Shaping a nanobody against a DUF1488 protein

The target is a small DUF1488 domain-containing protein from the Rhizobium/Agrobacterium group. The site considered here combines helical surfaces with neighbouring loops, and mixes nonpolar side chains with charged ones.

Target sequence: MTVSFPNAARSYDETKQRIRFLGHDGMFEVKFFLNIEALGLDRPVRDLSEADYLKAFDAMRAKILKVAERLYKSRGGNAVNLESSDF

Starting nanobody: QVQLQESGGGLVQAGGSLRLSCTVSGRTLLLSILGWFRQAAGKGREFVAAMYWALGSTYHTDSVKGRFTISKDSAKNTMYLQMNSLKPEDTAVYYCAHGSLLYISDFRDHVSNWGQGTQVTVSS

A model of the two together, with the target as the first chain:
């Protein structure tokens, strides 16, 4: 079981406070959800926008994808949640 | 939560060098910033240098730029402050500091937790 991330798209879900991104295991799409708490922001010192959260994701993309791959390998399934404890 | 332990302080002659260490334990997060502040007697704490732990980007205040270098050894979970060309004005208690912030400029005023401090004394 291996996943790749050829599509760099990601989106912020304000209601669920998470970022969605996609991977592929061959022809199968795998959904990944990063809880924004995993970005590790202690306290907002200013209001953070969707753009700020996506900027943080992009800055940390390589590390996030490495963890996502590890979790997919161990858990499988078509939807994988990444939480602060996974980092 | 992150725990911080400083070491390496001491007495040194002006023009000399010291290397401070900060051992980092507990969970660091994606946007963890580790840095150094200092506090001279009777003054407030001032920012010296910081780095994003995961990325390795570094930042220094102007008064130490070129003389002090922040670095890390990830295998030892240790941050360093190499202090060269020390001046009596560098005399202070030096603190290791942690925060998790998107913008490094916010770190100067919004530290989440501190180490215990280590004394650096520069004699003439």
């Amino acid at each position: 079981m291996t996943v790749s991330f050829p599509n760099a798209a990601r989106s912020y879900d304000e209601t669920k406070q998470r970022i969605r991104f996609l991977g592929h295991d061959g022809m199968f799409e795998v959904k990944f959800f990063l809880n924004i708490e995993a970005l590790g922001l202690d306290r907002p010192v200013r209001d953070l926008s969707e753009a700020d959260y996506l900027k943080a994701f992009d800055a940390m993309r390589a590390k996030i994808l490495k963890v996502a791959e590890r979790l997919y390998k161990s858990r499988g399934g078509n939807a994988v949640n990444l939480e602060s404890s996974d980092f | 939560q992150v725990q911080l332990q400083e070491s390496g302080g001491g007495l040194v002659q002006a023009g000399g060098s010291l290397r401070l260490s900060c051992t980092v334990s507990g969970r660091t997060l994606l946007l963890s910033i580790l840095g150094w502040f200092r506090q001279a007697a009777g003054k407030g704490r001032e920012f010296v240098a910081a780095m994003y732990w995961a990325l390795g980007s570094t930042y220094h205040t102007d008064s130490v730029k070129g003389r002090f270098t922040i670095s890390k050894d990830s295998a030892k979970n240790t941050m360093y402050l190499q202090m060269n060309s020390l001046k009596p004005e560098d005399t202070a208690v030096y603190y290791c500091a942690h925060g998790s912030l998107l913008y490094i400029s916010d770190f100067r005023d919004h530290v989440s937790n501190w180490g215990q401090g280590t004394q650096v004394t520069v004699s003439s």

Residues are numbered sequentially along each chain, without an antibody scheme. All structures and outcomes here are computed predictions that no measurement has checked. Each step alters the reference, meaning the best design so far. Initially this is the starting nanobody, which the model cannot place reliably on the target.

The first step, L29→S in the binder's CDR1 loop, scores level with the reference. Neither the leucine nor the small polar serine gives a settled placement, so there are no contacts to compare. L29 stays.

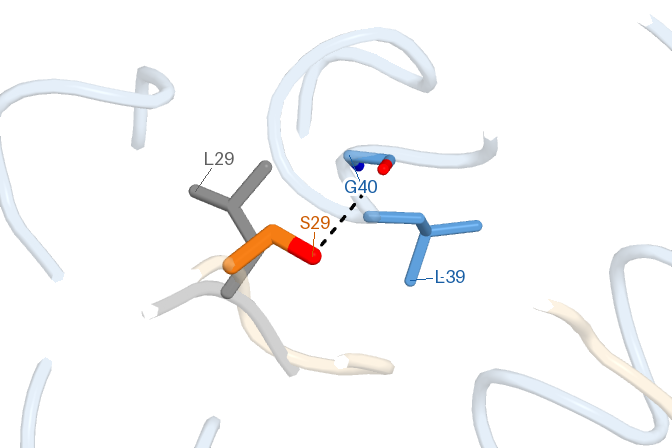
L29→S near target L39 and G40, with the old side chain gray, the new one orange and target residues blue. Dashes in these pictures mark polar contacts in a single prediction; the discussion ignores those that don't recur across predictions.

L30→I + G99→L comes out behind in the prediction. One change moves a side-chain branch closer to the CDR1 backbone, and the other adds bulk in CDR3. With both complexes uncertain, contacts cannot explain the loss, and the pair is dropped.

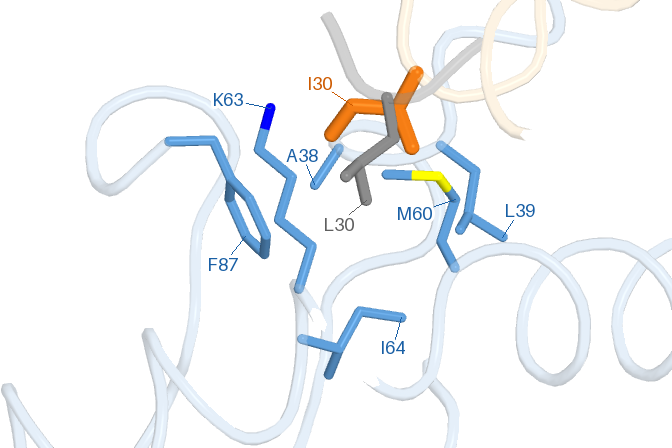
L30→I among target A38, L39, M60, K63, I64 and F87.

L31→M, in CDR1, scores above the reference and replaces it. The nanobody now has a defined position: M31 forms a backbone hydrogen bond with target L39 and rests against target L39, L41, A56 and M60. Methionine is nonpolar like leucine but unbranched and more flexible, which may let it follow this hydrophobic surface more closely.

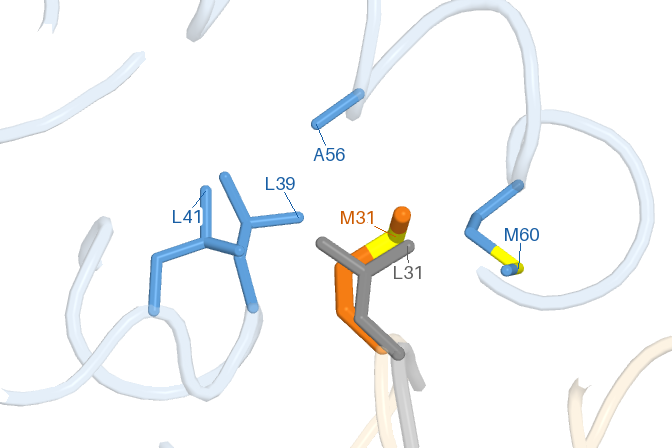
L31→M with target L39, L41, A56 and M60.

Next door, L30→F scores below the new reference. The leucine makes a backbone hydrogen bond to target A38 and nestles among target A38, L39, M60, I64 and F87. With phenylalanine the placement becomes uncertain again, perhaps because a rigid ring fits this hollow poorly. L30 remains.

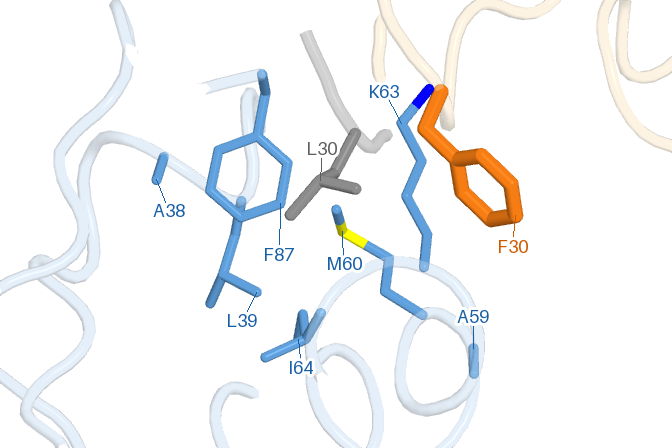
L30→F beside target L39, M60, I64 and F87.

L29→K + S112→H comes out ahead in the prediction, and both are kept. K29 touches target G40, as the leucine did. In CDR3, H112 lies against target D42 and hydrogen-bonds to it, where serine had no lasting contact. Binder R27 and S100 gain hydrogen bonds to the backbones of target F87 and G40 respectively, and binder D106 meets target V45, although binder L30 loses its backbone bond. Histidine is a plausible partner for aspartate, but neither change can be credited alone.

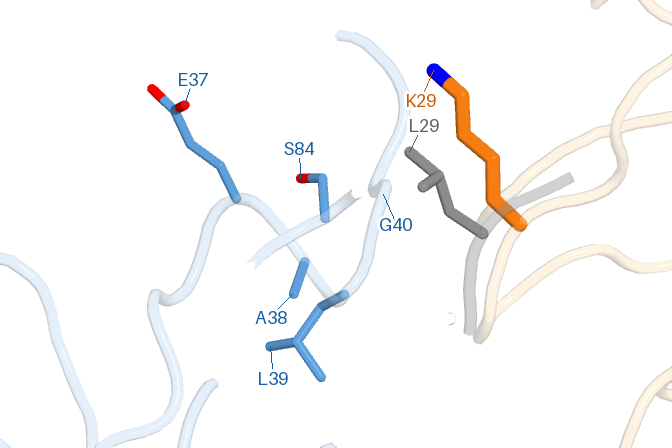
L29→K near target E37, A38, L39, G40 and S84.

K29→G + G99→I scores far below the reference and is discarded. Beforehand, K29 contacts target G40 and G99 only grazes target D42; afterwards no reliable arrangement emerges. Glycine may loosen CDR1, or isoleucine may crowd CDR3.

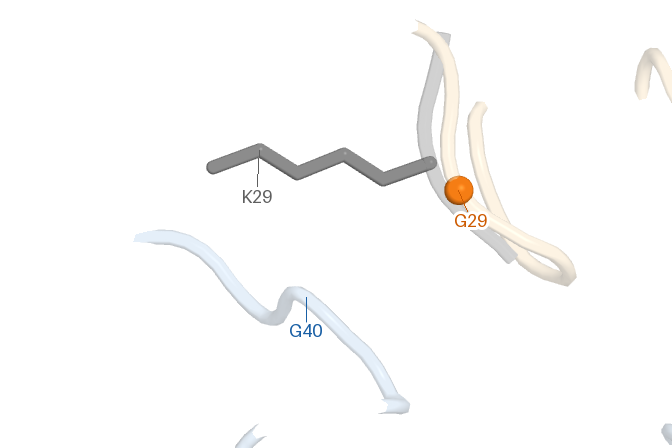
K29→G, overlaid on the earlier pose, beside target G40.

L30→Q + L102→E comes out far behind in the prediction, so both leucines stay. In the reference, L30 lies among target L39, M60, K63, I64 and F87, while L102 in CDR3 leans on target D52 and A56. The variant has no dependable placement. Burying a polar glutamine and bringing glutamate near an aspartate could each be costly.

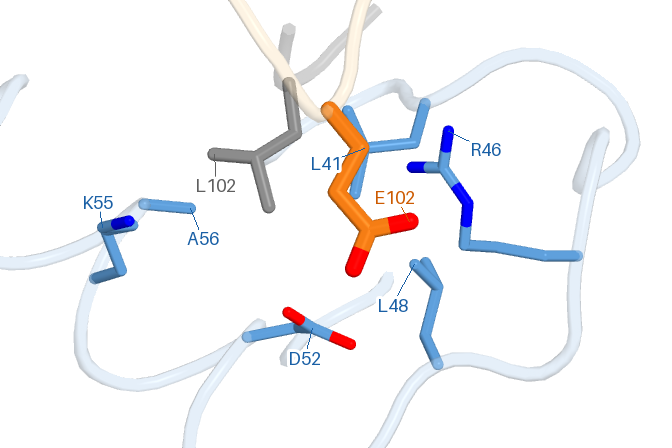
L102→E, overlaid on the earlier pose, near target L41, D52, K55 and A56.

With S100→G in CDR3, the design scores above the reference and takes its place. Serine's hydrogen bond to target G40 and its contact with target L41 disappear, yet the backbone bonds to target D42 persist. Binder K29 gains a hydrogen bond to the backbone of target E37 and contacts with target A38 and S84. Meanwhile, binder R27 and Y103 lose hydrogen bonds to target F87 and D52 respectively, and binder D106 loses a salt bridge to target R46. Glycine's backbone freedom may let the loops settle in a way that outweighs these losses.

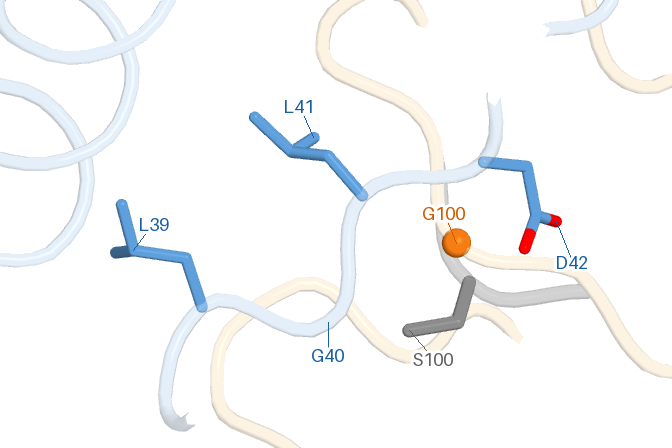
S100→G along target L39, G40, L41 and D42.

L30→D scores far below the reference and is rejected. Leucine, here bonded to the backbone of target A38 again, fills the hollow around target L39, M60, I64 and F87. With aspartate the model finds no clear docking, probably because these nonpolar walls cannot replace the water that a charged group gives up.

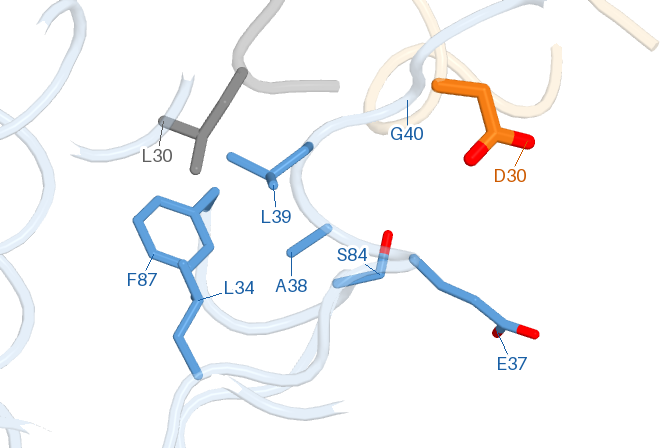
L30→D, overlaid on the earlier pose, near target A38, L39 and F87.

In CDR2, Y52→W comes out about even in the prediction, and tyrosine is retained. Either ring touches target M60, so the larger one seems to add little. Elsewhere, binder Y103 gains contact with target K55, while binder H112 loses its hydrogen bond to target D42.

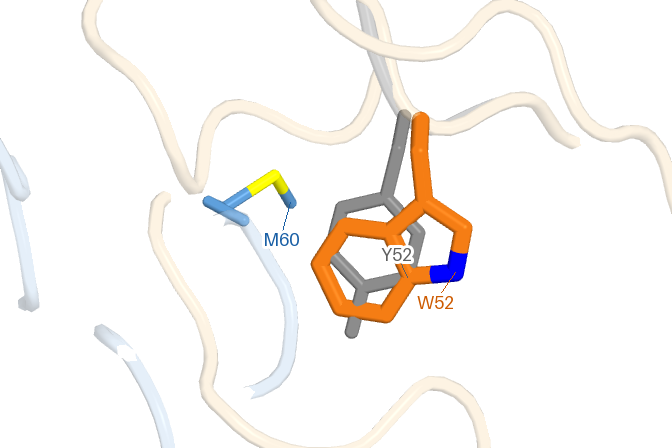
Y52→W next to target M60.

L55→P, also in CDR2, scores far below the reference and is set aside. Proline still touches target M60, but binder K29 loses contact with target S84, and binder L101 with target P44. These small differences hardly explain so large a drop. Proline restricts the backbone and lacks an amide hydrogen, so it may distort the loop.

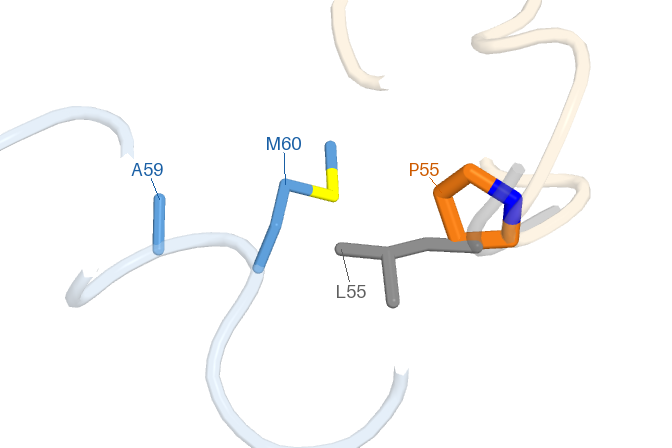
L55→P beside target A59 and M60.

L30→F, tried again on the present reference, comes out far behind in the prediction. Leucine's backbone bond to target A38 and its surrounding hydrophobic contacts give way to an unresolved complex. Seeing this in two backgrounds suggests that the hollow selects for shape as well as oiliness. Leucine is kept.

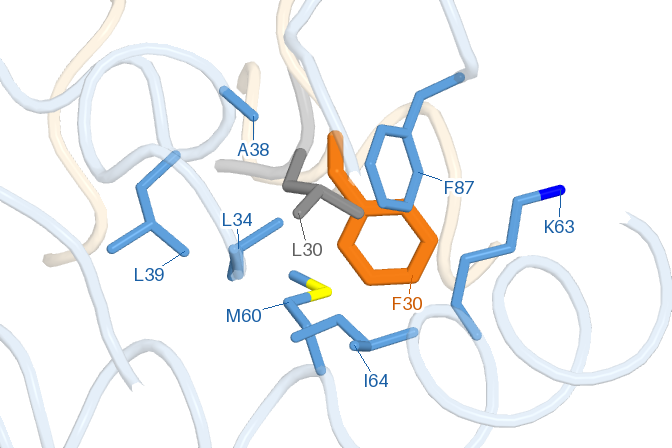
L30→F, overlaid on the earlier pose, among target L39, M60, I64 and F87.

L102→R scores far below the reference and is not adopted. The leucine lies against target D52, K55 and A56, whereas the arginine variant cannot be placed with confidence. Although arginine could in principle pair with target D52, its length and the nearby positive charge of target K55 may count against it.

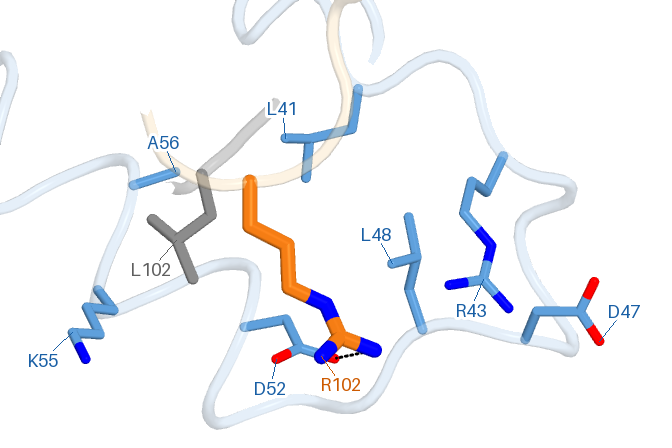
L102→R, overlaid on the earlier pose, near target L41, D52, K55 and A56.

L101→F, in CDR3, comes out ahead in the prediction and joins the reference. Leucine touches only target P44, while phenylalanine reaches target D42 too. Aromatic rings often sit well against proline, and the broader face may cover this loop better. The gain comes despite binder Y52 leaving target M60 and binder H112 losing its hydrogen bond to target D42.

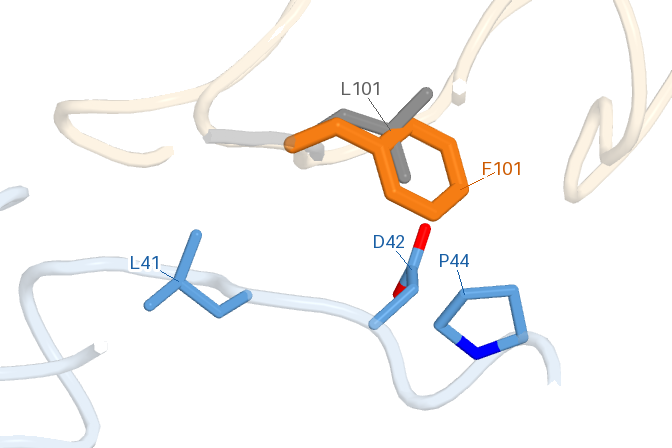
L101→F with target L41, D42 and P44.

Y52→R + Y103→S scores above the reference, and both carry forward. Binder position 52 has no persistent target contact before or after, and serine gives up Y103's hydrogen bond to target K55. Binder L102 now reaches target L41, while binder H112 parts from target D42. Removing a bulky ring might let L102 settle closer, but the contacts do not show which change helps.

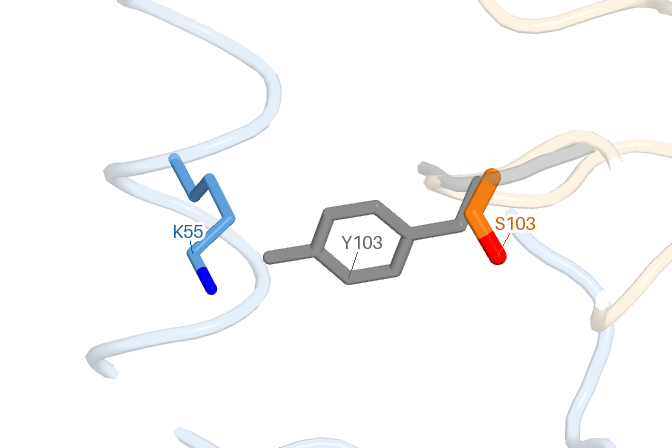
Y103→S near target K55.

L102→F comes out far behind in the prediction, leaving the reference unchanged. Phenylalanine touches the same target residues as leucine, L41, D52, K55 and A56, so the contacts alone do not explain the result. The flat ring may simply fit less comfortably between them.

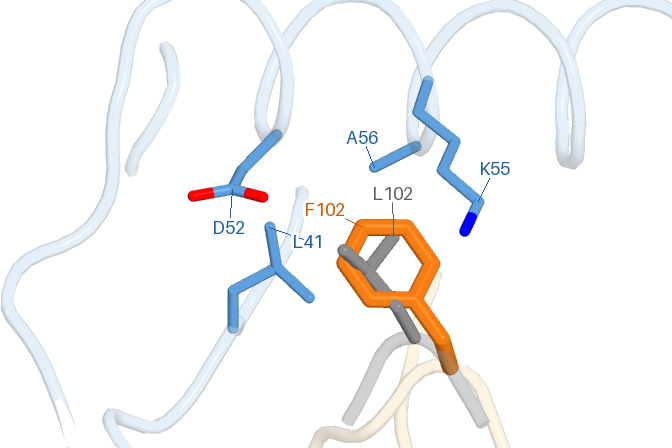
L102→F among target L41, D52, K55 and A56.

The best design overall carries L29→K + L31→M + Y52→R + S100→G + L101→F + Y103→S + S112→H. It scores far above the start and has a confidently predicted interface.

Final nanobody: QVQLQESGGGLVQAGGSLRLSCTVSGRTKLMSILGWFRQAAGKGREFVAAMRWALGSTYHTDSVKGRFTISKDSAKNTMYLQMNSLKPEDTAVYYCAHGGFLSISDFRDHVHNWGQGTQVTVSS

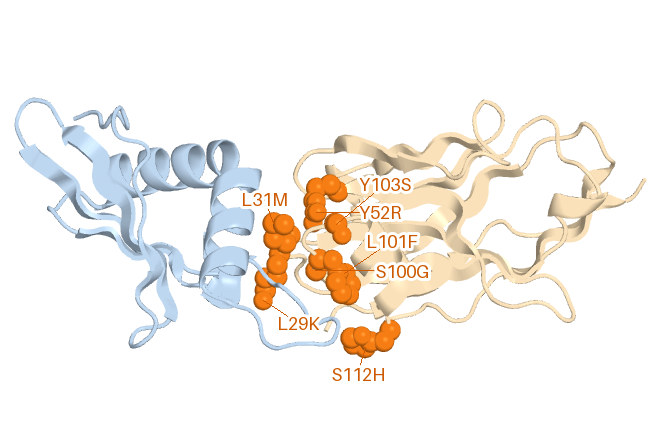
The whole final complex, with the target pale blue, the binder pale orange and side chains that differ from the start as orange spheres.

Against this target, the predictions favor nonpolar side chains of closely matched shape. In CDR1, that means leucine at 30 for the hollow around target L39, M60, I64 and F87, and flexible methionine at 31 beside it, both held by backbone hydrogen bonds. In CDR3, they favor glycine at 100, with its backbone bonded to target D42, phenylalanine at 101 against target P44, and leucine at 102 between target L41, D52, K55 and A56. CDR2 contributes L55 against target M60 and a backbone bond from A54 to target K63. Binder R27, K29 and H110 add surrounding contacts whose individual value is less certain.

The predictions argue against charge or an aromatic ring at binder positions 30 and 102, and against proline at 55. Bulk at binder position 99 is also suspect, though it appears only alongside other changes.